Replacements in a nanobody modelled against a HEAT repeat domain-containing protein

The target was a HEAT repeat domain-containing protein from the TACK group.

Target sequence: MSHVETKIIDEVAKILYENYVKEKSYSIIDRLSRVTNKELAVSALYEALRGIRNEEERAKFKEFIDIITEKLEKNDIYQIKLLALKALSGGG

Starting nanobody, numbered sequentially along the chain: QVKLEESGGGLVQAGGSLRLSCAASGRTSSILATGWFRQTPGKERELVAAISSNGDNIHYADSVKGRFTISRDNAKSTVYLQMNSLKPEDTAVYYCAAAVPGYYTAYWGPGTQVTVSS

The two are predicted to dock like this:
């Protein structure tokens, strides 16, 4: 996995923290943790995007959705579940 | 590296209680959050409860709210899941998982079986 992909996961986790977890809104975190396939993962990520208002954060989040749409292998669905876990602390 | 080991699983009657432990060793200061997942045959692992490393953020699945409590003992690098009022549908293998910065995949424990009989 590329160095760039590793960094974007942490950035996206921080975006989820700032827009959801910091405000104690956990429904999207729960949805991400339950995904069982790529289609559900992409759908959940687009739903999460709706609650992100900052333009730079939206652009980064959309970049991640594009990566997931093109590159997520069936066996890597755990990455989306772990993103949900990472988001609880803000990625760092 | 981080290594996780679960303990505390077993057989219990409906209405009973169990306390699961997830002991972490290695570079534990890098852990951002710890979660308990559970898995039944033929299904993907589902998040049951999670806690951030500083304890500020705790999340429970709706199916366990009010019955399960996640907590952390920083001195022991251990996360607990207190499971009360257990039901047969709580029967599963329970895994703990630790998220770390820059990590593409998580560290997982080997799992512990919880069986709730009616």
């Amino acid at each position: 996995m590329s160095h760039v992909e590793t960094k974007i996961i942490d950035e996206v986790a921080k975006i989820l923290y700032e827009n959801y977890v910091k405000e104690k809104s956990y429904s999207i975190i729960d949805r991400l943790s339950r995904v069982t396939n790529k289609e559900l993962a992409v759908s959940a990520l687009y739903e999460a995007l709706r609650g992100i208002r900052n333009e730079e954060e939206r652009a980064k989040f959309k970049e991640f959705i594009d990566i997931i749409t093109e590159k997520l292998e069936k066996n890597d669905i755990y990455q989306i579940k772990l993103l949900a876990l990472k988001a609880l602390s803000g990625g760092g | 590296q981080v290594k996780l080991e679960e303990s505390g699983g077993g057989l219990v009657q409906a209405g009973g209680s169990l306390r699961l432990s997830c002991a972490a060793s290695g570079r534990t200061s890098s852990i951002l959050a710890t979660g308990w997942f559970r898995q039944t045959p033929g299904k993907e692992r589902e998040l049951v409860a999670a806690i951030s490393s500083n304890g500020d953020n705790i999340h429970y699945a709706d199916s366990v709210k009010g019955r399960f409590t996640i907590s952390r003992d920083n001195a022991k690098s251990t996360v607990y899941l207190q499971m009360n009022s257990l039901k047969p549908e709580d029967t599963a293998v329970y895994y703990c998982a630790a998220a770390v910065p820059g990590y593409y995949t998580a560290y997982w424990g080997p799992g512990t079986q919880v069986t709730v009989s009616s």

All structures and binding effects described here were computed and would need confirmation by experiment.

1. The first variant combined L32I in CDR1 with Y104F in CDR3 and was predicted to be about equivalent to the starting design. Binder L32 had rested against target G91 and G92, whereas isoleucine lay against S89. Phenylalanine preserved the tyrosine's packing with target M1, I9 and Q79 but lost its backbone hydrogen bond to Q79. The tyrosine hydroxyl thus seemed dispensable, and the starting sequence remained the working design.

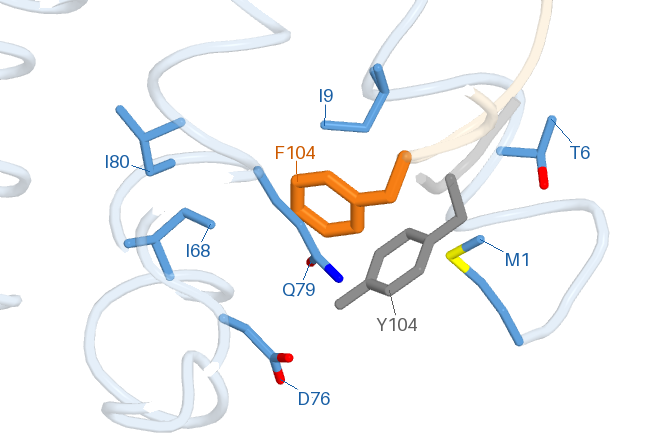
Y104F near target M1, I9 and Q79, with the old side chain in gray, the new one in orange and target residues in blue. In every panel, a dashed line is a polar contact in that particular model; some don't hold up in repeat predictions, and the text doesn't count them.

2. With Y103T and A106L, both in CDR3, predicted affinity rose above that of the working design. Threonine retained the backbone hydrogen bond to target K86, which needed no aromatic ring. Leucine reached target K81 as well as L82, and the binder's framework gained packing against L85 and I77. Fuller coverage of this largely nonpolar helical surface was a plausible explanation, although the two replacements were not separated. Both were carried forward.

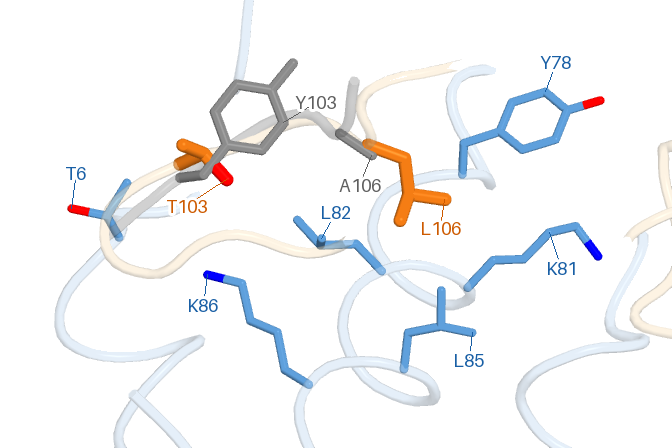
Y103T and A106L beside target K81, L82, L85 and K86.

3. In the A99W variant, modelled recognition of the target was far poorer than in the working design. Binder A99, in CDR3, had fitted against target L85 and K86, and with tryptophan there no reliable binding arrangement emerged. Because this replacement was made alone, it suggested that the site had room for a methyl group but not for a bulky ring. Alanine was retained.

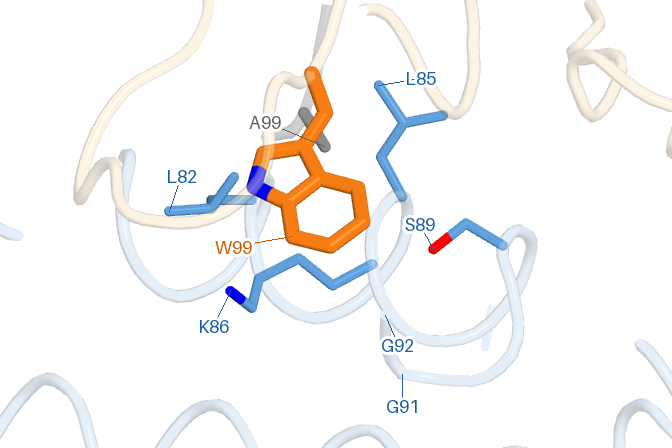
A99W with target L82, L85, K86 and S89.

4. The pairing of I58V in CDR2 with G102H in CDR3 was predicted to be worse than the working design. Either residue at binder position 58 only grazed target Y26. Histidine kept the glycine's backbone hydrogen bond to target D10 and added one from its side chain, but binder L32 lost its hydrogen bond to S89, and binder A99 its packing on K86. These losses may have outweighed the gain, and neither replacement was kept.

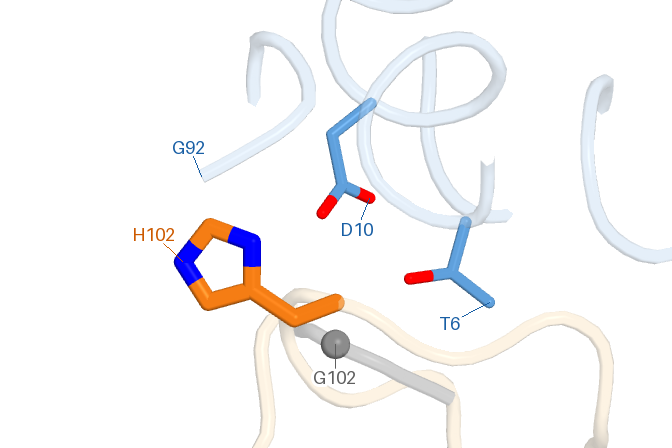
G102H near target T6, D10 and G92.

5. For the variant carrying S52L and H59N in CDR2, predicted affinity sank far below that of the working design. Binder S52 had sat against target L88, and binder H59 against Y26 and D30. The variant could not be placed on the target with confidence. Leucine may have crowded a space suited to serine, or asparagine may have failed to supply the histidine ring's packing. Both were discarded.

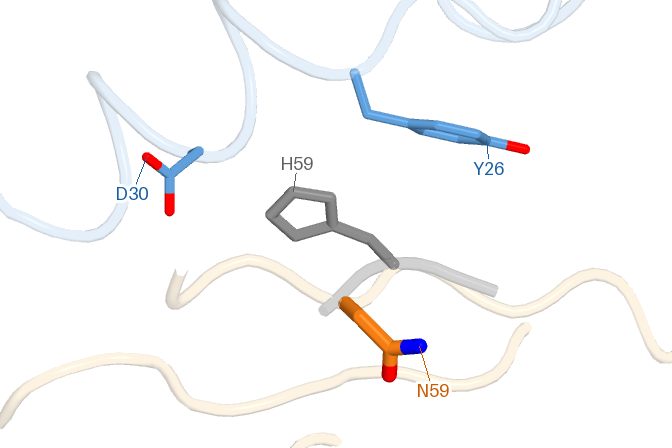
H59N, laid onto the working design's pose, beside target Y26 and D30.

6. With L32N and A99Y, computed recognition was much poorer than in the working design, which was left unchanged. Binder L32 had packed against target S89, G91 and G92, its backbone hydrogen-bonding to S89, while A99 lay on L85 and K86. No dependable complex was obtained. Tyrosine plausibly overfilled the same space as tryptophan in variant 3, though the polar residue at position 32 may also have contributed.

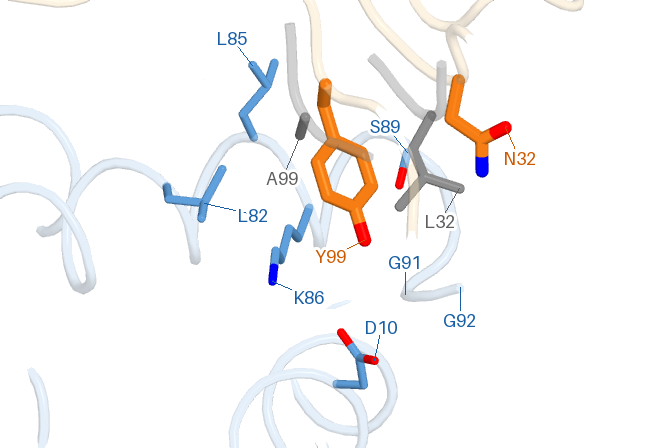
A99Y and L32N among target L85, K86, S89, G91 and G92.

7. The variant with A33Y in CDR1 and N57L in CDR2 was predicted to be far worse than the working design. Binder A33 had nestled against target L85 and L88. Binder N57 had packed on V21 and hydrogen-bonded to K24, Y26 and the backbone of L88, bonds that a leucine side chain cannot make. The model found no convincing pose, which could reflect crowding at position 33, lost polar contacts at 57, or both. Neither replacement was adopted.

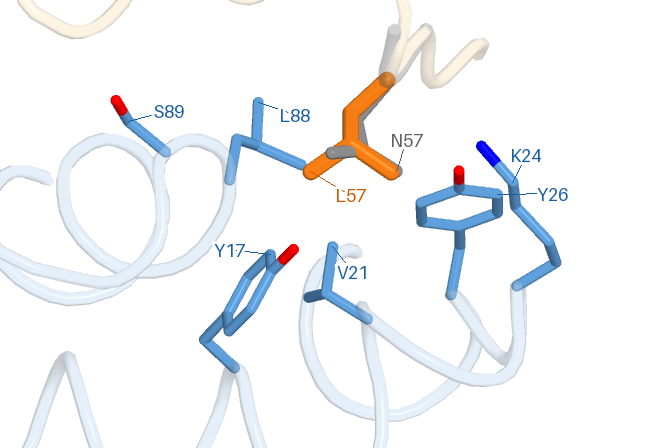
N57L, superimposed on the working design's pose, near target V21, K24, Y26 and L88.

8. When S52E was combined with L106Y, predicted affinity fell well short of that of the working design, and both were set aside. The placement of the binder became uncertain, so only the old contacts offered clues. Glutamate would have brought a longer, charged side chain against the nonpolar target L88. Tyrosine would have put a broad ring where binder L106 fitted against K81 and L82. Either could have disturbed the interface.

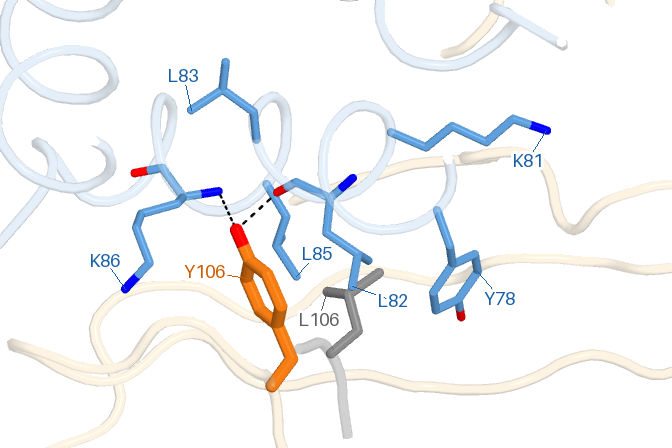
L106Y beside target Y78, K81, L82 and L85.

9. In the variant with S52L and T103Y, modelled recognition was far weaker than in the working design, which stayed as it was. No trustworthy pose showed what became of binder S52's packing on target L88 or T103's backbone bond to K86. Tyrosine at 103 had been accommodated in the starting design, whereas S52L had also appeared in variant 5. Suspicion therefore fell mainly on excess bulk at position 52.

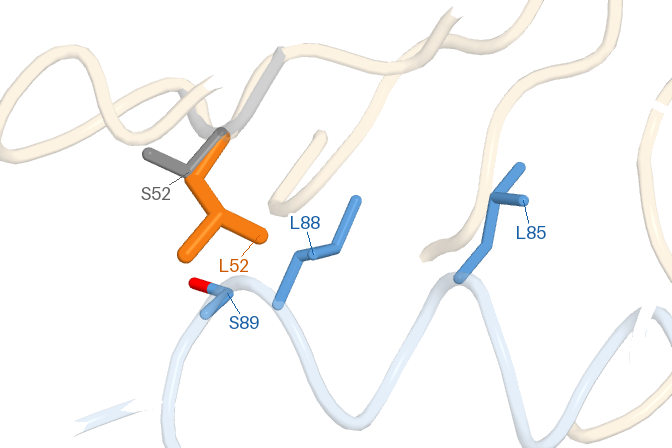
S52L, laid onto the working design's pose, near target L85, L88 and S89.

10. The combination of L32A and Y104L was computed to be worse than the working design and was not kept. Alanine only brushed target S89, giving up the leucine's backbone hydrogen bond there and its packing on G91 and G92. Binder Y104 by now lay against target E5 and T6, and leucine did the same. Binder contacts with target I77 and L88 also disappeared. The shortened side chain at 32 seemed the likelier cause, but it was not tested alone.

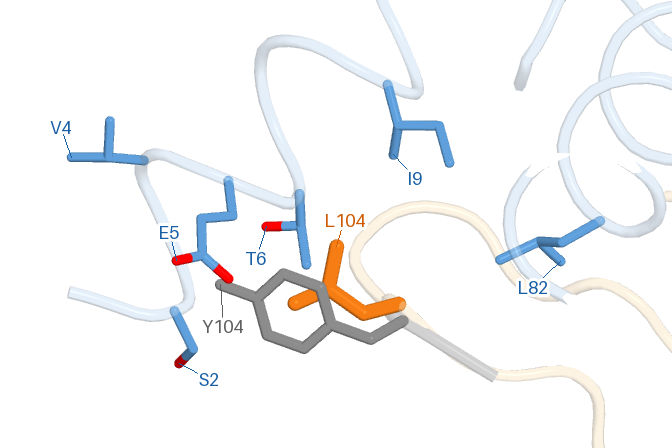
Y104L near target V4, E5, T6 and I9.

11. The predicted affinity of the Y104S variant exceeded that of the working design. Where tyrosine had packed on target E5 and T6, serine made only glancing contact with H3, V4, T6, I9, Q79 and L82. Elsewhere, binder N57 gained packing on target L88, and binder E44 lost contact with I77. The contacts did not clearly explain the gain, though a small polar residue may have settled more easily beside the target's N-terminal segment. Y104S entered the working design.

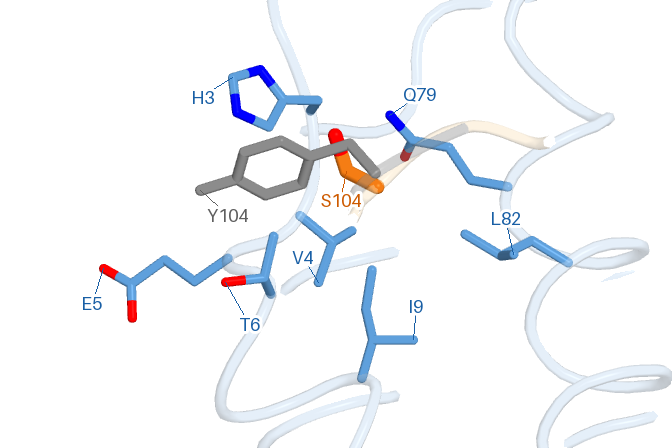
Y104S among target H3, V4, T6, I9, Q79 and L82.

12. With D56G in CDR2 and T103E in CDR3, predicted recognition was poorer than in the working design. Both binder positions held the target through their backbones, 56 at K24 and 103 at K86, and both hydrogen bonds survived. Glutamate formed no salt bridge with K86, despite their opposite charges. The contacts left the decline unexplained, and neither replacement was retained.

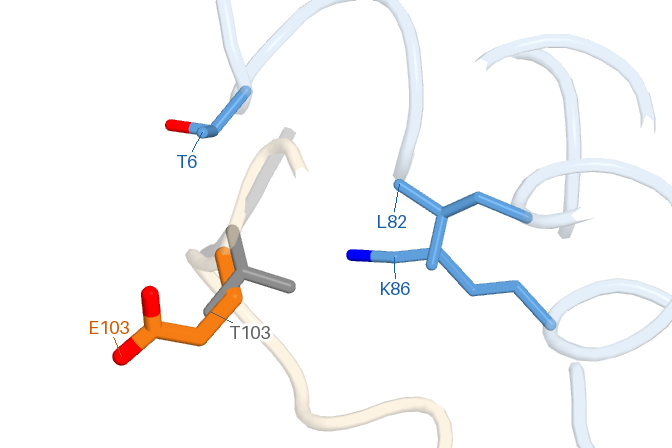
T103E with target T6, L82 and K86.

13. The variant carrying P101R and S104N in CDR3 was predicted to be better than the working design. Binder P101 had only skimmed the target, whereas arginine packed on the terminal G92 and hydrogen-bonded to its backbone. Asparagine at 104 packed on target T6 and bonded to the backbone of V4, while its own backbone bonded to T6 and Q79. Polar anchoring at both ends of the target chain apparently outweighed lost contacts with G91 and Y78. The replacements were carried forward together.

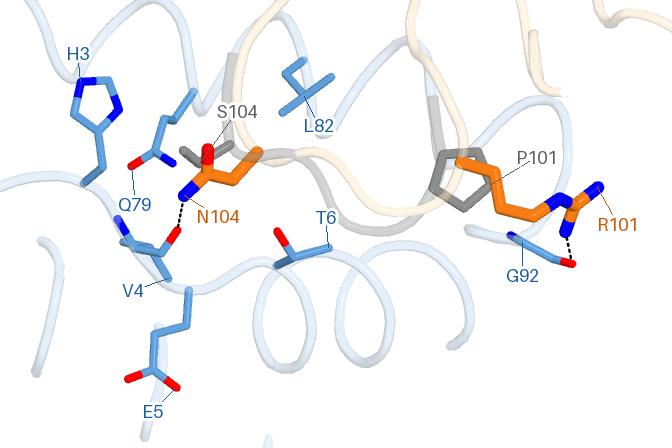
S104N and P101R with target V4, T6, Q79 and G92.

14. With L32E and R101N, predicted affinity stayed about level with that of the working design. Glutamate exchanged the leucine's packing on target K86 for a salt bridge and hydrogen-bonded to S89, but it also approached the like-charged D10. Asparagine lost the arginine's hold on target G92, and binder N104 lost its backbone bond to T6. Gains and losses may have cancelled, and the working design was unchanged.

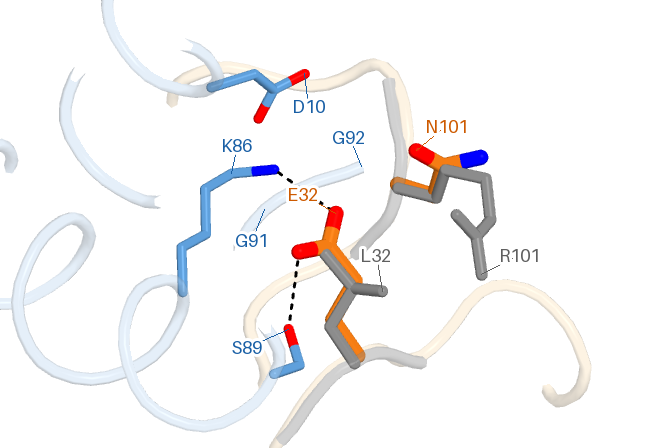
L32E and R101N near target D10, K86, S89 and G92.

15. In the variant with N57I and G102T, computed recognition was far poorer than in the working design. Isoleucine still packed against target V21, Y26 and L88 and also reached Y17, but the asparagine's hydrogen bonds to K24, Y26 and L88 vanished. Binder position 102 made only slight contact with T6 and K86 before and after, while binder L32 and S52 lost contacts with S89 and L88, respectively. Nonpolar packing at 57 seemed a poor substitute for hydrogen bonding, although G102T may have contributed. Neither was kept.

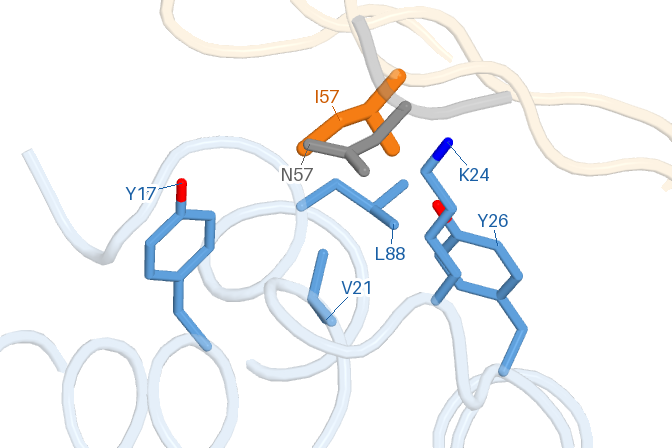
N57I among target Y17, V21, K24, Y26 and L88.

16. The combination of N57L and T103Y was predicted to be far worse than the working design and was not adopted. It yielded no reliable complex. The backbone bond from binder position 103 to target K86 had earlier been compatible with tyrosine, but leucine could not reproduce the side-chain bonds of binder N57. Together with variants 7 and 15, this pointed to a need for polar groups at 57, although that position was never changed alone.

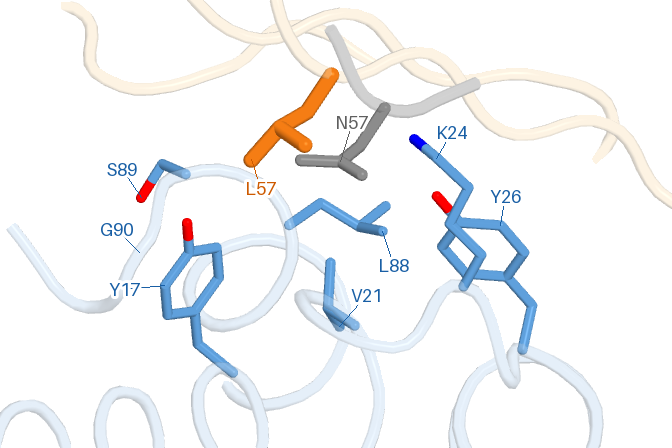
N57L beside target V21, K24, Y26 and L88.

The best design overall was variant 13, which differed from the start by P101R, Y103T, Y104N and A106L. It was predicted to bind far better than the starting nanobody, through a confidently modelled interface.

Final sequence: QVKLEESGGGLVQAGGSLRLSCAASGRTSSILATGWFRQTPGKERELVAAISSNGDNIHYADSVKGRFTISRDNAKSTVYLQMNSLKPEDTAVYYCAAAVRGTNTLYWGPGTQVTVSS

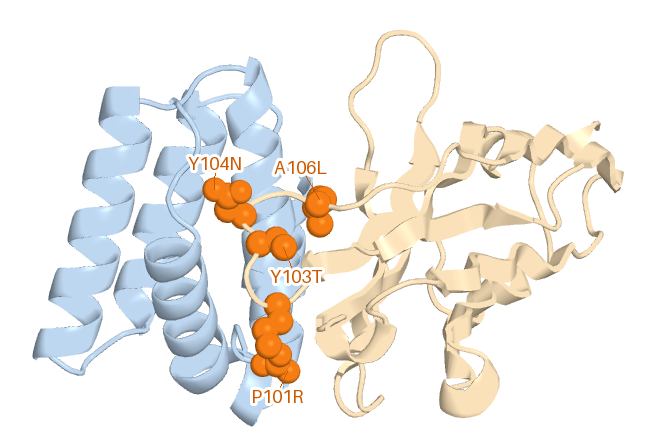
The final complex, with the target in pale blue, the binder in pale orange and side chains that differ from the start as orange spheres.

The predictions favored a binder that fitted closely along the target helix bearing K81, L82, L85, K86 and L88. Binder A33, S52 and A99 appeared to need small side chains there, with the clearest evidence at 99. Leucine suited position 106, supported by framework F37 and W108 against target L85 and Y78. Position 32, near target S89 and G92, appeared to accept leucine, isoleucine or glutamate.

Around this core, the predictions favored polar anchors: binder N57 at target K24, Y26 and the L88 backbone, N104 at V4, T6 and Q79, and R101 at G92, though the arginine seemed replaceable. Binder H59 and E46 added contacts with target D30 and R34, while T103 held K86 through its backbone. The models argued against aromatic bulk at 99 and, from paired replacements only, against aromatic residues at 33 and 106, larger residues at 52 and 102, alanine at 32, and nonpolar side chains at 57.